The target is beta-hydroxyacyl-ACP dehydratase from Bacteroidales.

Target sequence: MRLSCITRNGKSGIYTHQCKNQMTLKNNLYSIISLNRDNNSASVELLPDSLIYKAHFPERPITPGVCIIQIVTEILGELKGINLSLIEVTNVKFLEVLSPSETKTVSINFDKIIEEDNSIKVRGTVADEAKIYTKFSLIYK

Starting minibinder sequence: MEEFSYEELRAAFLGGGELRANEEIIKIYEAAIYYLAFQDLSSLSEEEREAAFIIAKQYLKWLESQ

Computed backbone of the complex, before any changes:
Amino acid sequence: MRLSCITRNGKSGIYTHQCKNQMTLKNNLYSIISLNRDNNSASVELLPDSLIYKAHFPERPITPGVCIIQIVTEILGELKGINLSLIEVTNVKFLEVLSPSETKTVSINFDKIIEEDNSIKVRGTVADEAKIYTKFSLIYK
Amino acid sequence: MEEFSYEELRAAFLGGGELRANEEIIKIYEAAIYYLAFQDLSSLSEEEREAAFIIAKQYLKWLESQ
């Protein structure tokens, strides 16, 4: 099925064709080392052999920002044991470039999780022992 | 179709700066990541290859303008 089922108009239009081609990054871009449901956190290992890193970029792999957000989404789903649909990136700050050539392991930390009838709002960080790479504020349904 | 701003492209593809987005824009970014994941297009259907080339041209045009 074509990616042409996904279209963007110049305003906030509605996509006219459903496309279920969502990639799961788990075991493609990263693998889970541990999940800590008591602390709402996870430790993950970046996989430098991923096609994403080979494509972007072969000698200087860079984790795309939307991939960082997708990792967070997948980890939240694992921690809560549910399927999640990201409906809003309220704000994400990319403070440090995340490259598997410099960093093997990062933690995904949820500092605040607010569950409502129709949404889940989260804030948190992607970090290692030395740096905070990303601060995120996201809304799911 | 509206062009992505420099800040949006830098955030979405390079993981730098700041990003705000709604559901529609997130789906466009997901399509772009699909292309990045299959840069070797030999495994894609003919239709998927066409869509991936369109997205690649938009991203490459932005990169050249930097």

All structures and binding effects described here are computed predictions, and none has been measured.

Step 1. What does Y29F do in the binder's second helix?

Result: The mutation is predicted to be tolerated, ranking about the same, and the starting sequence remains the working design. The pose shifts, but Phe29 rests against the target's Val66 just as Tyr29 does. This suggests that the ring supplies the nonpolar contact and the hydroxyl adds little.

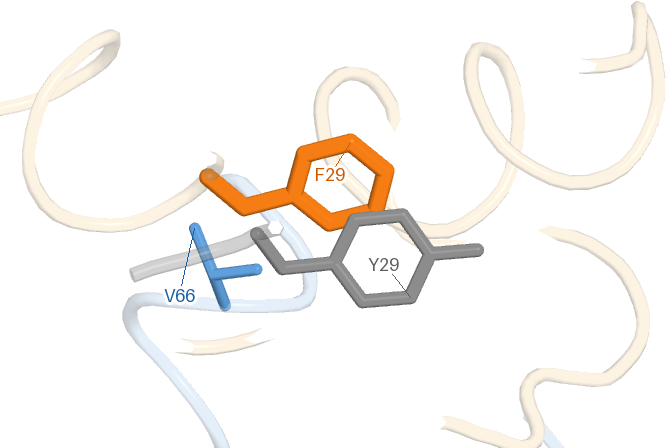
Y29F beside the target's Val66, with the old binder laid onto the new pose; in the close-ups, old side chains are gray, new ones orange and target residues blue. The close-ups each come from a single predicted structure, whose polar contacts are dashed; only those that persist from model to model count as bonds in the text.

Step 2. How does the binder respond to N22P, in the loop after its strand, together with L36T in the second helix?

Result: The pair is predicted to weaken binding greatly and is dropped. Asn22 only grazes the target's Ile87, and Pro22 grazes Ile87 and Glu88. Position 36 stays at the fringe of the target's Ala55. These faint contacts explain little, but the pose moves. Proline restricts the backbone and threonine suits a helix less well than leucine, so either could be responsible.

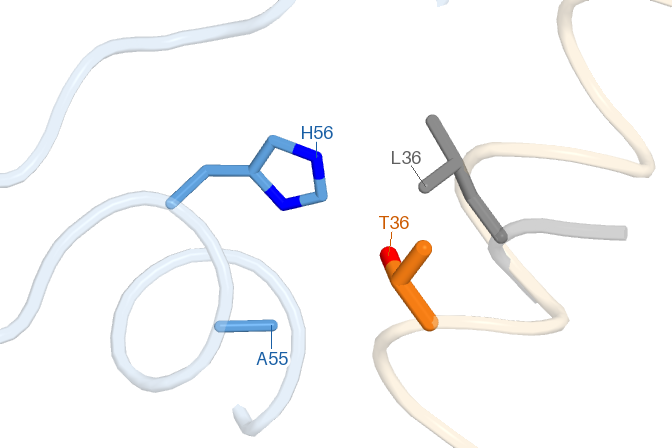
L36T near the target's Ala55 and His56, with the old binder laid onto the new pose.

Step 3. What follows from I28Y in the second helix?

Result: The variant ranks far better and becomes the working design. Ile28 lies against the target's Tyr15, whereas Tyr28 has no lasting target partner. The binder settles differently: its Ile26 gains the target's Ile87, its Ile33 trades Pro64 for Gln70, and its Leu36 takes up Pro64. The benefit therefore seems indirect, arising from how the rest of the helix sits.

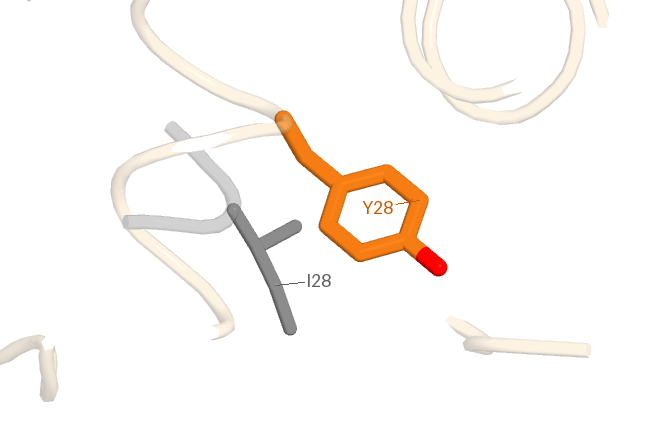
I28Y, with the old binder laid onto the new pose and no target residue close enough to be drawn.

Step 4. What if A21M, in the binder's strand, is combined with D40M in a loop?

Result: Together they are predicted to be highly damaging, and neither is kept. Ala21 hydrogen-bonds to the target's Val89 backbone to backbone and also nestles against that residue, while Asp40 has no regular target contact. The variant yields no reliable pose. Methionine may crowd the paired strands, although its effect cannot be separated from that of D40M.

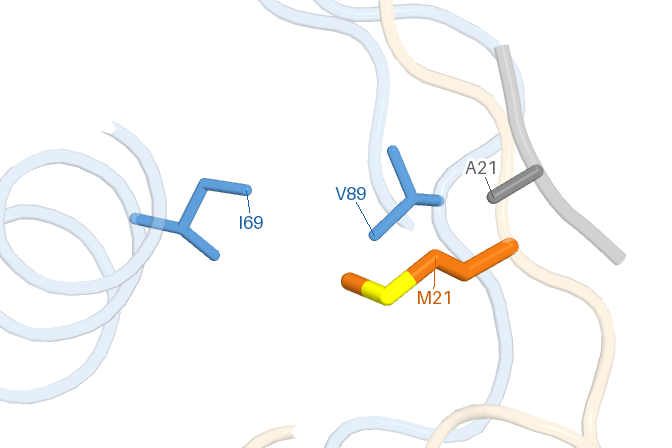
A21M with the target's Ile69 and Val89.

Step 5. How does A21E fare on its own?

Result: It is expected to reduce affinity sharply, so the working design stands. With Glu21, the binder can no longer be placed on the target with confidence. Glutamate is longer than alanine and carries a charge, both plausible liabilities beside the target's nonpolar Val89.

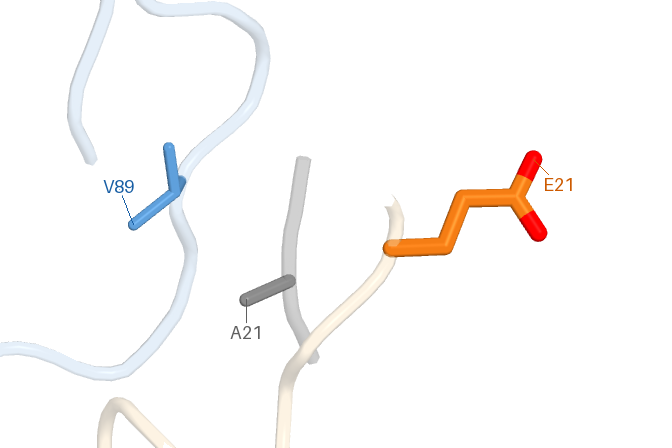
A21E near the target's Val89, with the variant laid onto the earlier design's pose.

Step 6. What is the effect of shortening a side chain in the second helix with E30D?

Result: The design ranks worse, and Glu30 stays. Glu30 brushes the target's Leu86, while Asp30 brushes Met23 instead. Elsewhere, the binder's Leu19 gains contact with Phe94, but its Glu18 loses both hydrogen bond and packing with Asn91, and its Phe38 leaves Ala55. Aspartate keeps the charge but is less favorable in a helix, which might account for these distant changes.

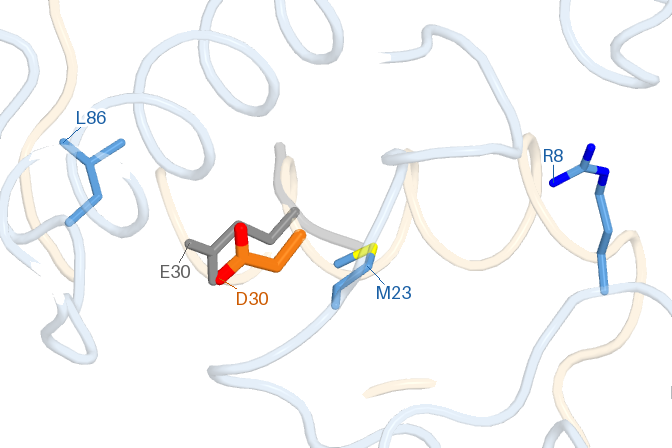
E30D with the target's Arg8, Met23 and Leu86.

Step 7. What happens with A11M in the first helix and I26V in the second?

Result: Binding is predicted to weaken markedly, and both mutations are discarded. In the working design, Ala11 makes a backbone hydrogen bond to the target's Gly65 and sits against Phe94, while Ile26 covers the target's Leu86 through Val89. No dependable pose emerges for the variant. Methionine could overfill the first site, or valine could underfill the second.

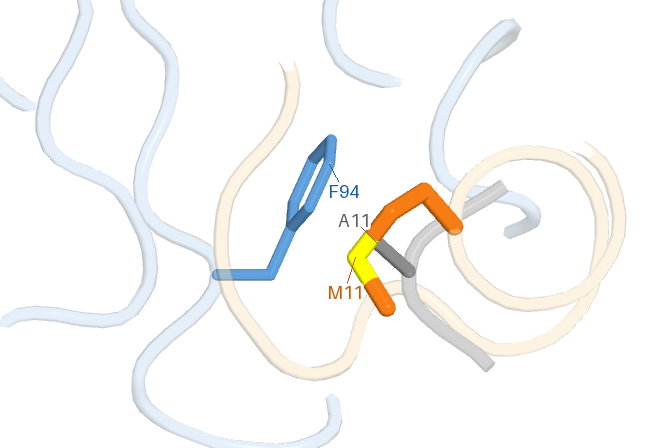
A11M beside the target's Phe94.

Step 8. What does a different ring, Y29H, do in the second helix?

Result: This mutation is predicted to be very damaging and is not carried forward. His29 keeps only a glancing contact with the target's Val66, and the pose shifts. The binder's Glu30 moves onto Val66 and its Ile33 onto Pro64, but Ile33 loses Met23, and its Ile26 loses Ile87 and Glu88. Since phenylalanine is tolerated in step 1, histidine is probably too polar or too small to cover Val66 well.

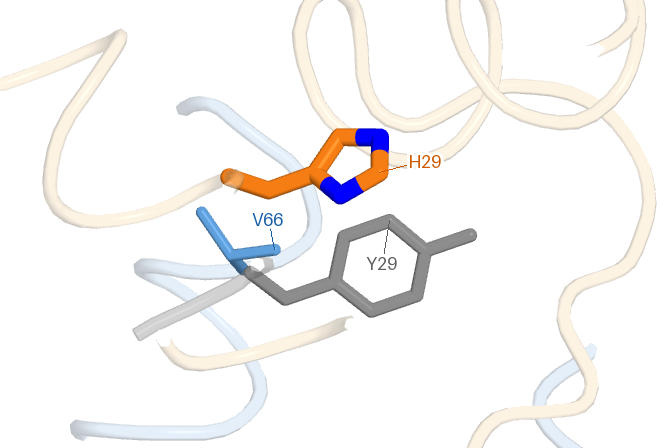
Y29H beside the target's Val66.

Step 9. How do Y34L in the second helix and Y59F in the third work together?

Result: The variant ranks far worse, so both tyrosines remain. Leu34 preserves the packing of Tyr34 against the target's Met23. Tyr59 hydrogen-bonds to the target's His56 and lies against it, whereas Phe59, lacking the hydroxyl, merely skims His56 and Phe57. The binder's Glu18 also loses Asn91, and its Phe38 loses Ala55. The missing bond to His56 is a plausible cause, but Y34L may contribute.

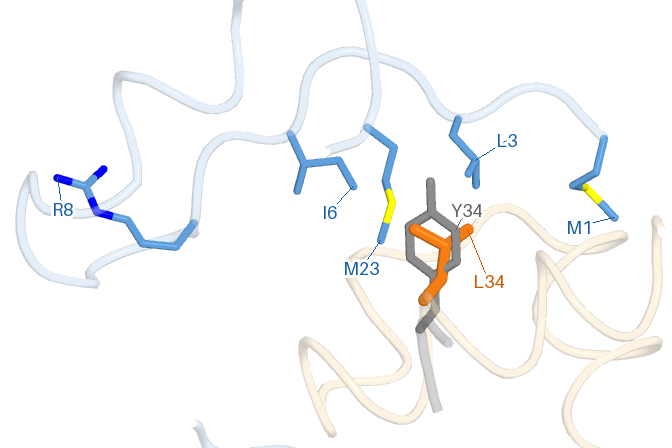
Y34L among the target's Met1, Leu3, Ile6, Arg8 and Met23.

Step 10. What comes of A37M, further along the second helix?

Result: A large drop in affinity is expected, and Ala37 is retained. Alanine sits against the target's Ile52, and methionine extends this contact to Met23, Leu25 and Asn28. The binder's Leu19 gains Phe94, but its Phe38 loses Ala55 and its Gln39 loses Met23. The long side chain may displace its neighbors, showing how a residue can touch more of the target without improving the overall fit.

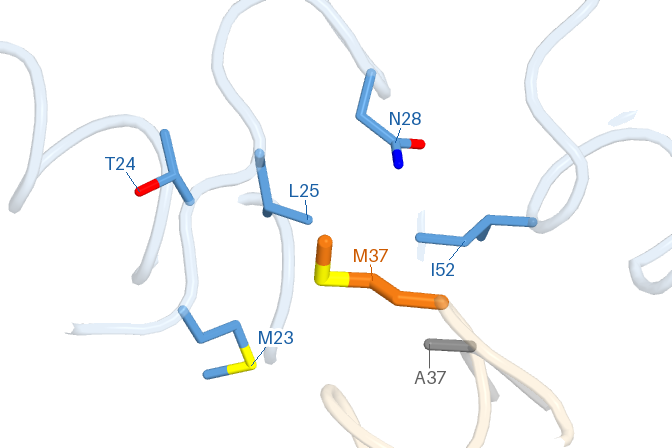
A37M with the target's Met23, Thr24, Leu25, Asn28 and Ile52.

Step 11. What about G17N, in the loop before the strand, with I26R in the second helix?

Result: The combination is predicted to weaken binding severely and is set aside. Gly17 normally forms a backbone hydrogen bond with the target's Phe94, and Ile26 lies along the largely nonpolar stretch from Leu86 to Val89. The variant's placement is uncertain. Asparagine may restrict a turn that needs glycine's freedom, and arginine brings charge to a greasy patch, but neither mutation is tested alone.

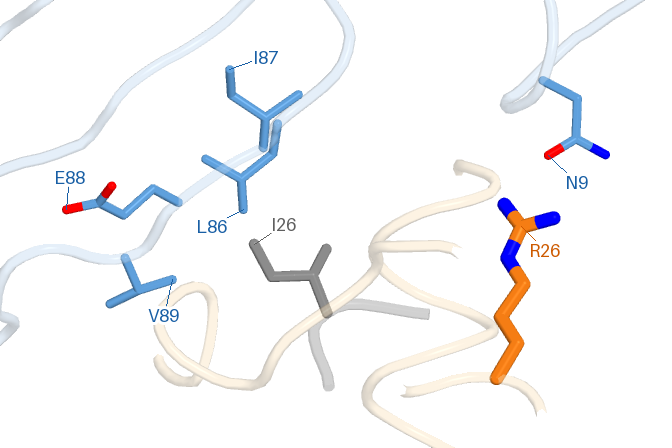
I26R near the target's Asn9 and Leu86 through Val89, with the variant laid onto the earlier design's pose.

Step 12. How does the design fare with F13Y in the first helix and L19I in the strand?

Result: It ranks much worse, and the working design is unchanged. Locally, the contacts grow. Tyr13 presses on the target's His56, which Phe13 only grazes, and Ile19 keeps the backbone bond to Val92 while adding packing against Val89 and Phe94. However, the pose shifts, and the binder's Glu23 loses its backbone bond to Ile87. Its Phe38 and Gln39 also part from Ala55 and Met23, respectively. These losses may outweigh the local gains.

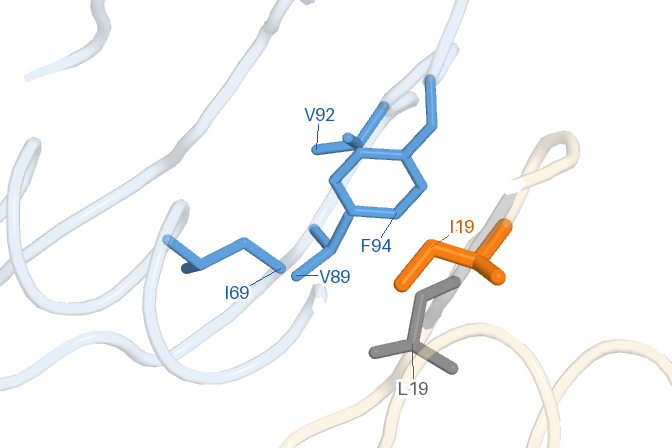
L19I with the target's Ile69, Val89, Val92 and Phe94, with the old binder laid onto the new pose.

Step 13. What happens when A11F and L19F put rings in the first helix and the strand?

Result: The pair is predicted to be strongly damaging and is rejected. Ala11 and Leu19 make backbone bonds to the target's Gly65 and Val92, respectively, and the variant has no trustworthy pose. Both positions lie near the target's Phe94, where there may be too little room for either ring, or for both at once.

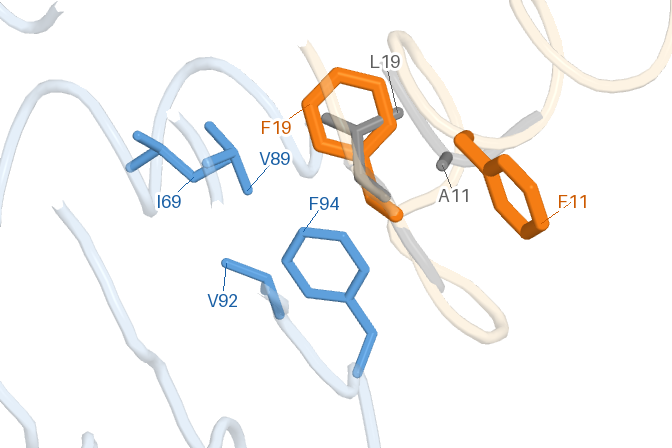
L19F and A11F with the target's Ile69, Val89, Val92 and Phe94.

Step 14. What is the effect of A11L in the first helix alongside F38W in the second?

Result: These mutations are expected to reduce affinity greatly, and neither is adopted. They enlarge the side chains that meet the target's Phe94 and Ala55, respectively, and the complex cannot be modelled with confidence. Methionine, phenylalanine and leucine at position 11 all share this outcome, which suggests a tight space, although each comes with a second mutation.

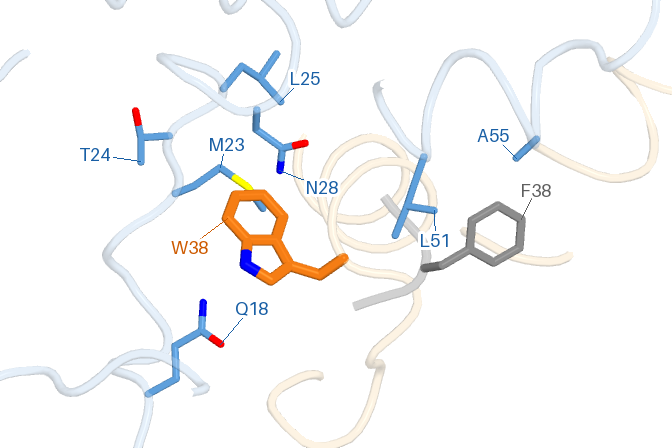
F38W among the target's Gln18, Met23, Thr24, Leu25, Asn28, Leu51 and Ala55.

Step 15. What does Y29F do when joined by S43E, in the loop before the third helix?

Result: The pair is predicted to be advantageous and becomes the working design. Phe29 maintains the contact with the target's Val66. Ser43 has no consistent target partner, while Glu43 lightly touches Leu3, and the binder's Leu19 gains packing against Phe94. These small changes do not clearly explain the gain. Y29F makes little difference in step 1, hinting at a role for Glu43, but that comparison lacks Tyr28, so the credit stays with the pair.

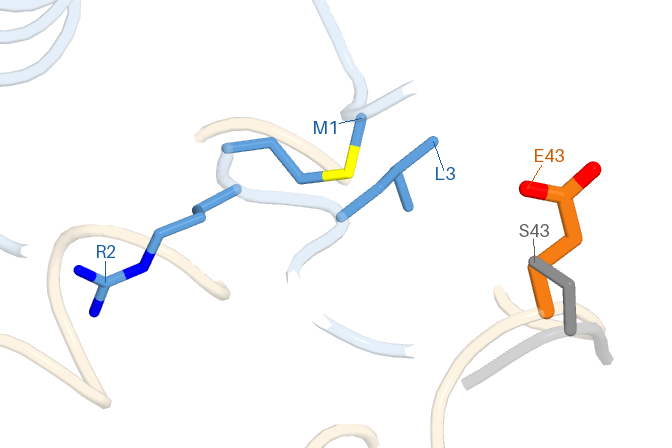
S43E near the target's Met1, Arg2 and Leu3.

Step 16. How does A21L behave in the strand?

Result: The variant ranks far worse, and Ala21 stays. Leu21 keeps both the backbone bond and the packing with the target's Val89, yet the binder's Ile33 loses Gln70 and its Leu36 loses Pro64. The extra bulk may disturb the seating of the second helix. As uncharged leucine and charged glutamate each fare badly alone, size is the likeliest shared problem.

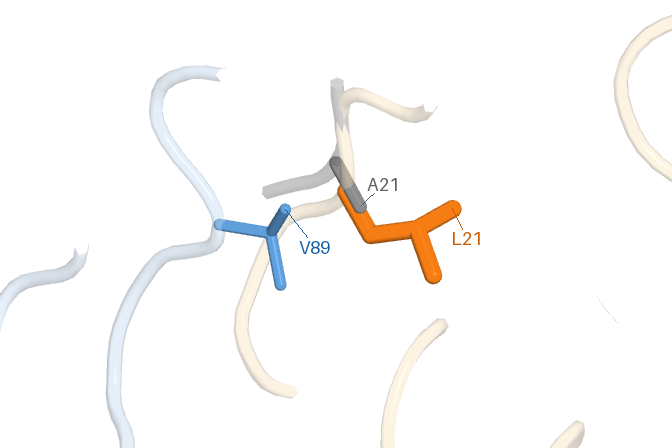
A21L beside the target's Val89.

Step 17. What follows when A12L, in the first helix, accompanies A21L?

Result: Binding is predicted to be far weaker than for the working design, and the pair is dropped. Ala12 makes backbone hydrogen bonds to the target's Gly65 and Val66, a close approach that leucine might obstruct. No credible pose is found. A21L alone already carries a large penalty but still gives a pose, so A12L may add further strain.

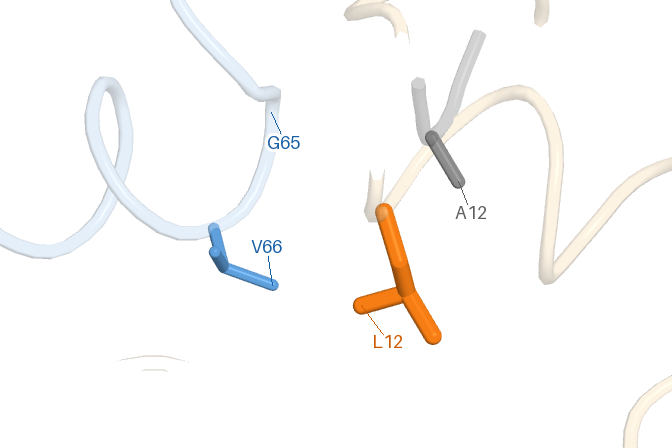
A12L with the target's Gly65 and Val66.

The best design overall comes from step 15 and carries I28Y, Y29F and S43E. It ranks far better than the start, and its interface is predicted with confidence.

Final sequence: MEEFSYEELRAAFLGGGELRANEEIIKYFEAAIYYLAFQDLSELSEEEREAAFIIAKQYLKWLESQ

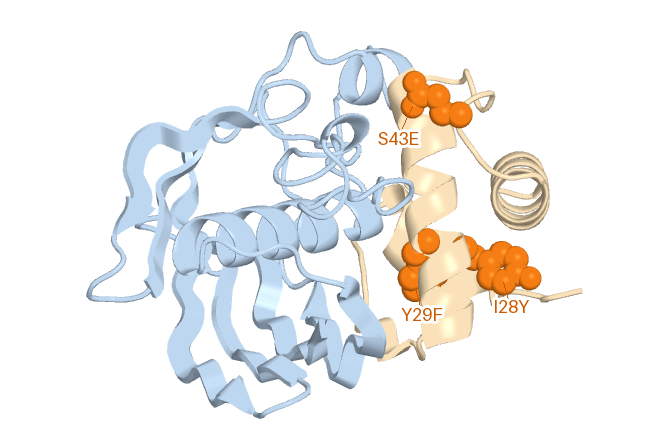
The whole final complex, with the target pale blue, the binder pale orange and the side chains that differ from the start as orange spheres.

The predictions favor a binder whose backbone fits closely against this target. Binder residues Gly17, Leu19, Ala21 and Glu23 hydrogen-bond along the target's Phe94, Val92, Val89 and Ile87, respectively, while Ala11 and Ala12 bond to the backbone at Gly65 and Val66. Alanine is preferred at positions 21 and 37, where larger residues rank far worse even alone. Small residues also look safest at 11, 12 and 17, on evidence from paired mutations.

Around this framework, the predictions favor nonpolar packing: the binder's Leu19 against Phe94, Ile26 along Leu86 to Val89, Ile33 against Met23, Leu25, Val66 and Gln70, and Leu36 against His56 and Pro64. Position 29 suits phenylalanine or tyrosine over the target's Val66. The binder's Tyr34 covers Met1, Leu3 and Met23, while its Glu18 and Tyr59 supply hydrogen bonds to Asn91 and His56. Tyr28 is worth keeping despite having no steady target contact, as is Glu43 in combination with Phe29. The changes to avoid are histidine at 29, aspartate at 30, and added bulk where the binder already lies close to the target.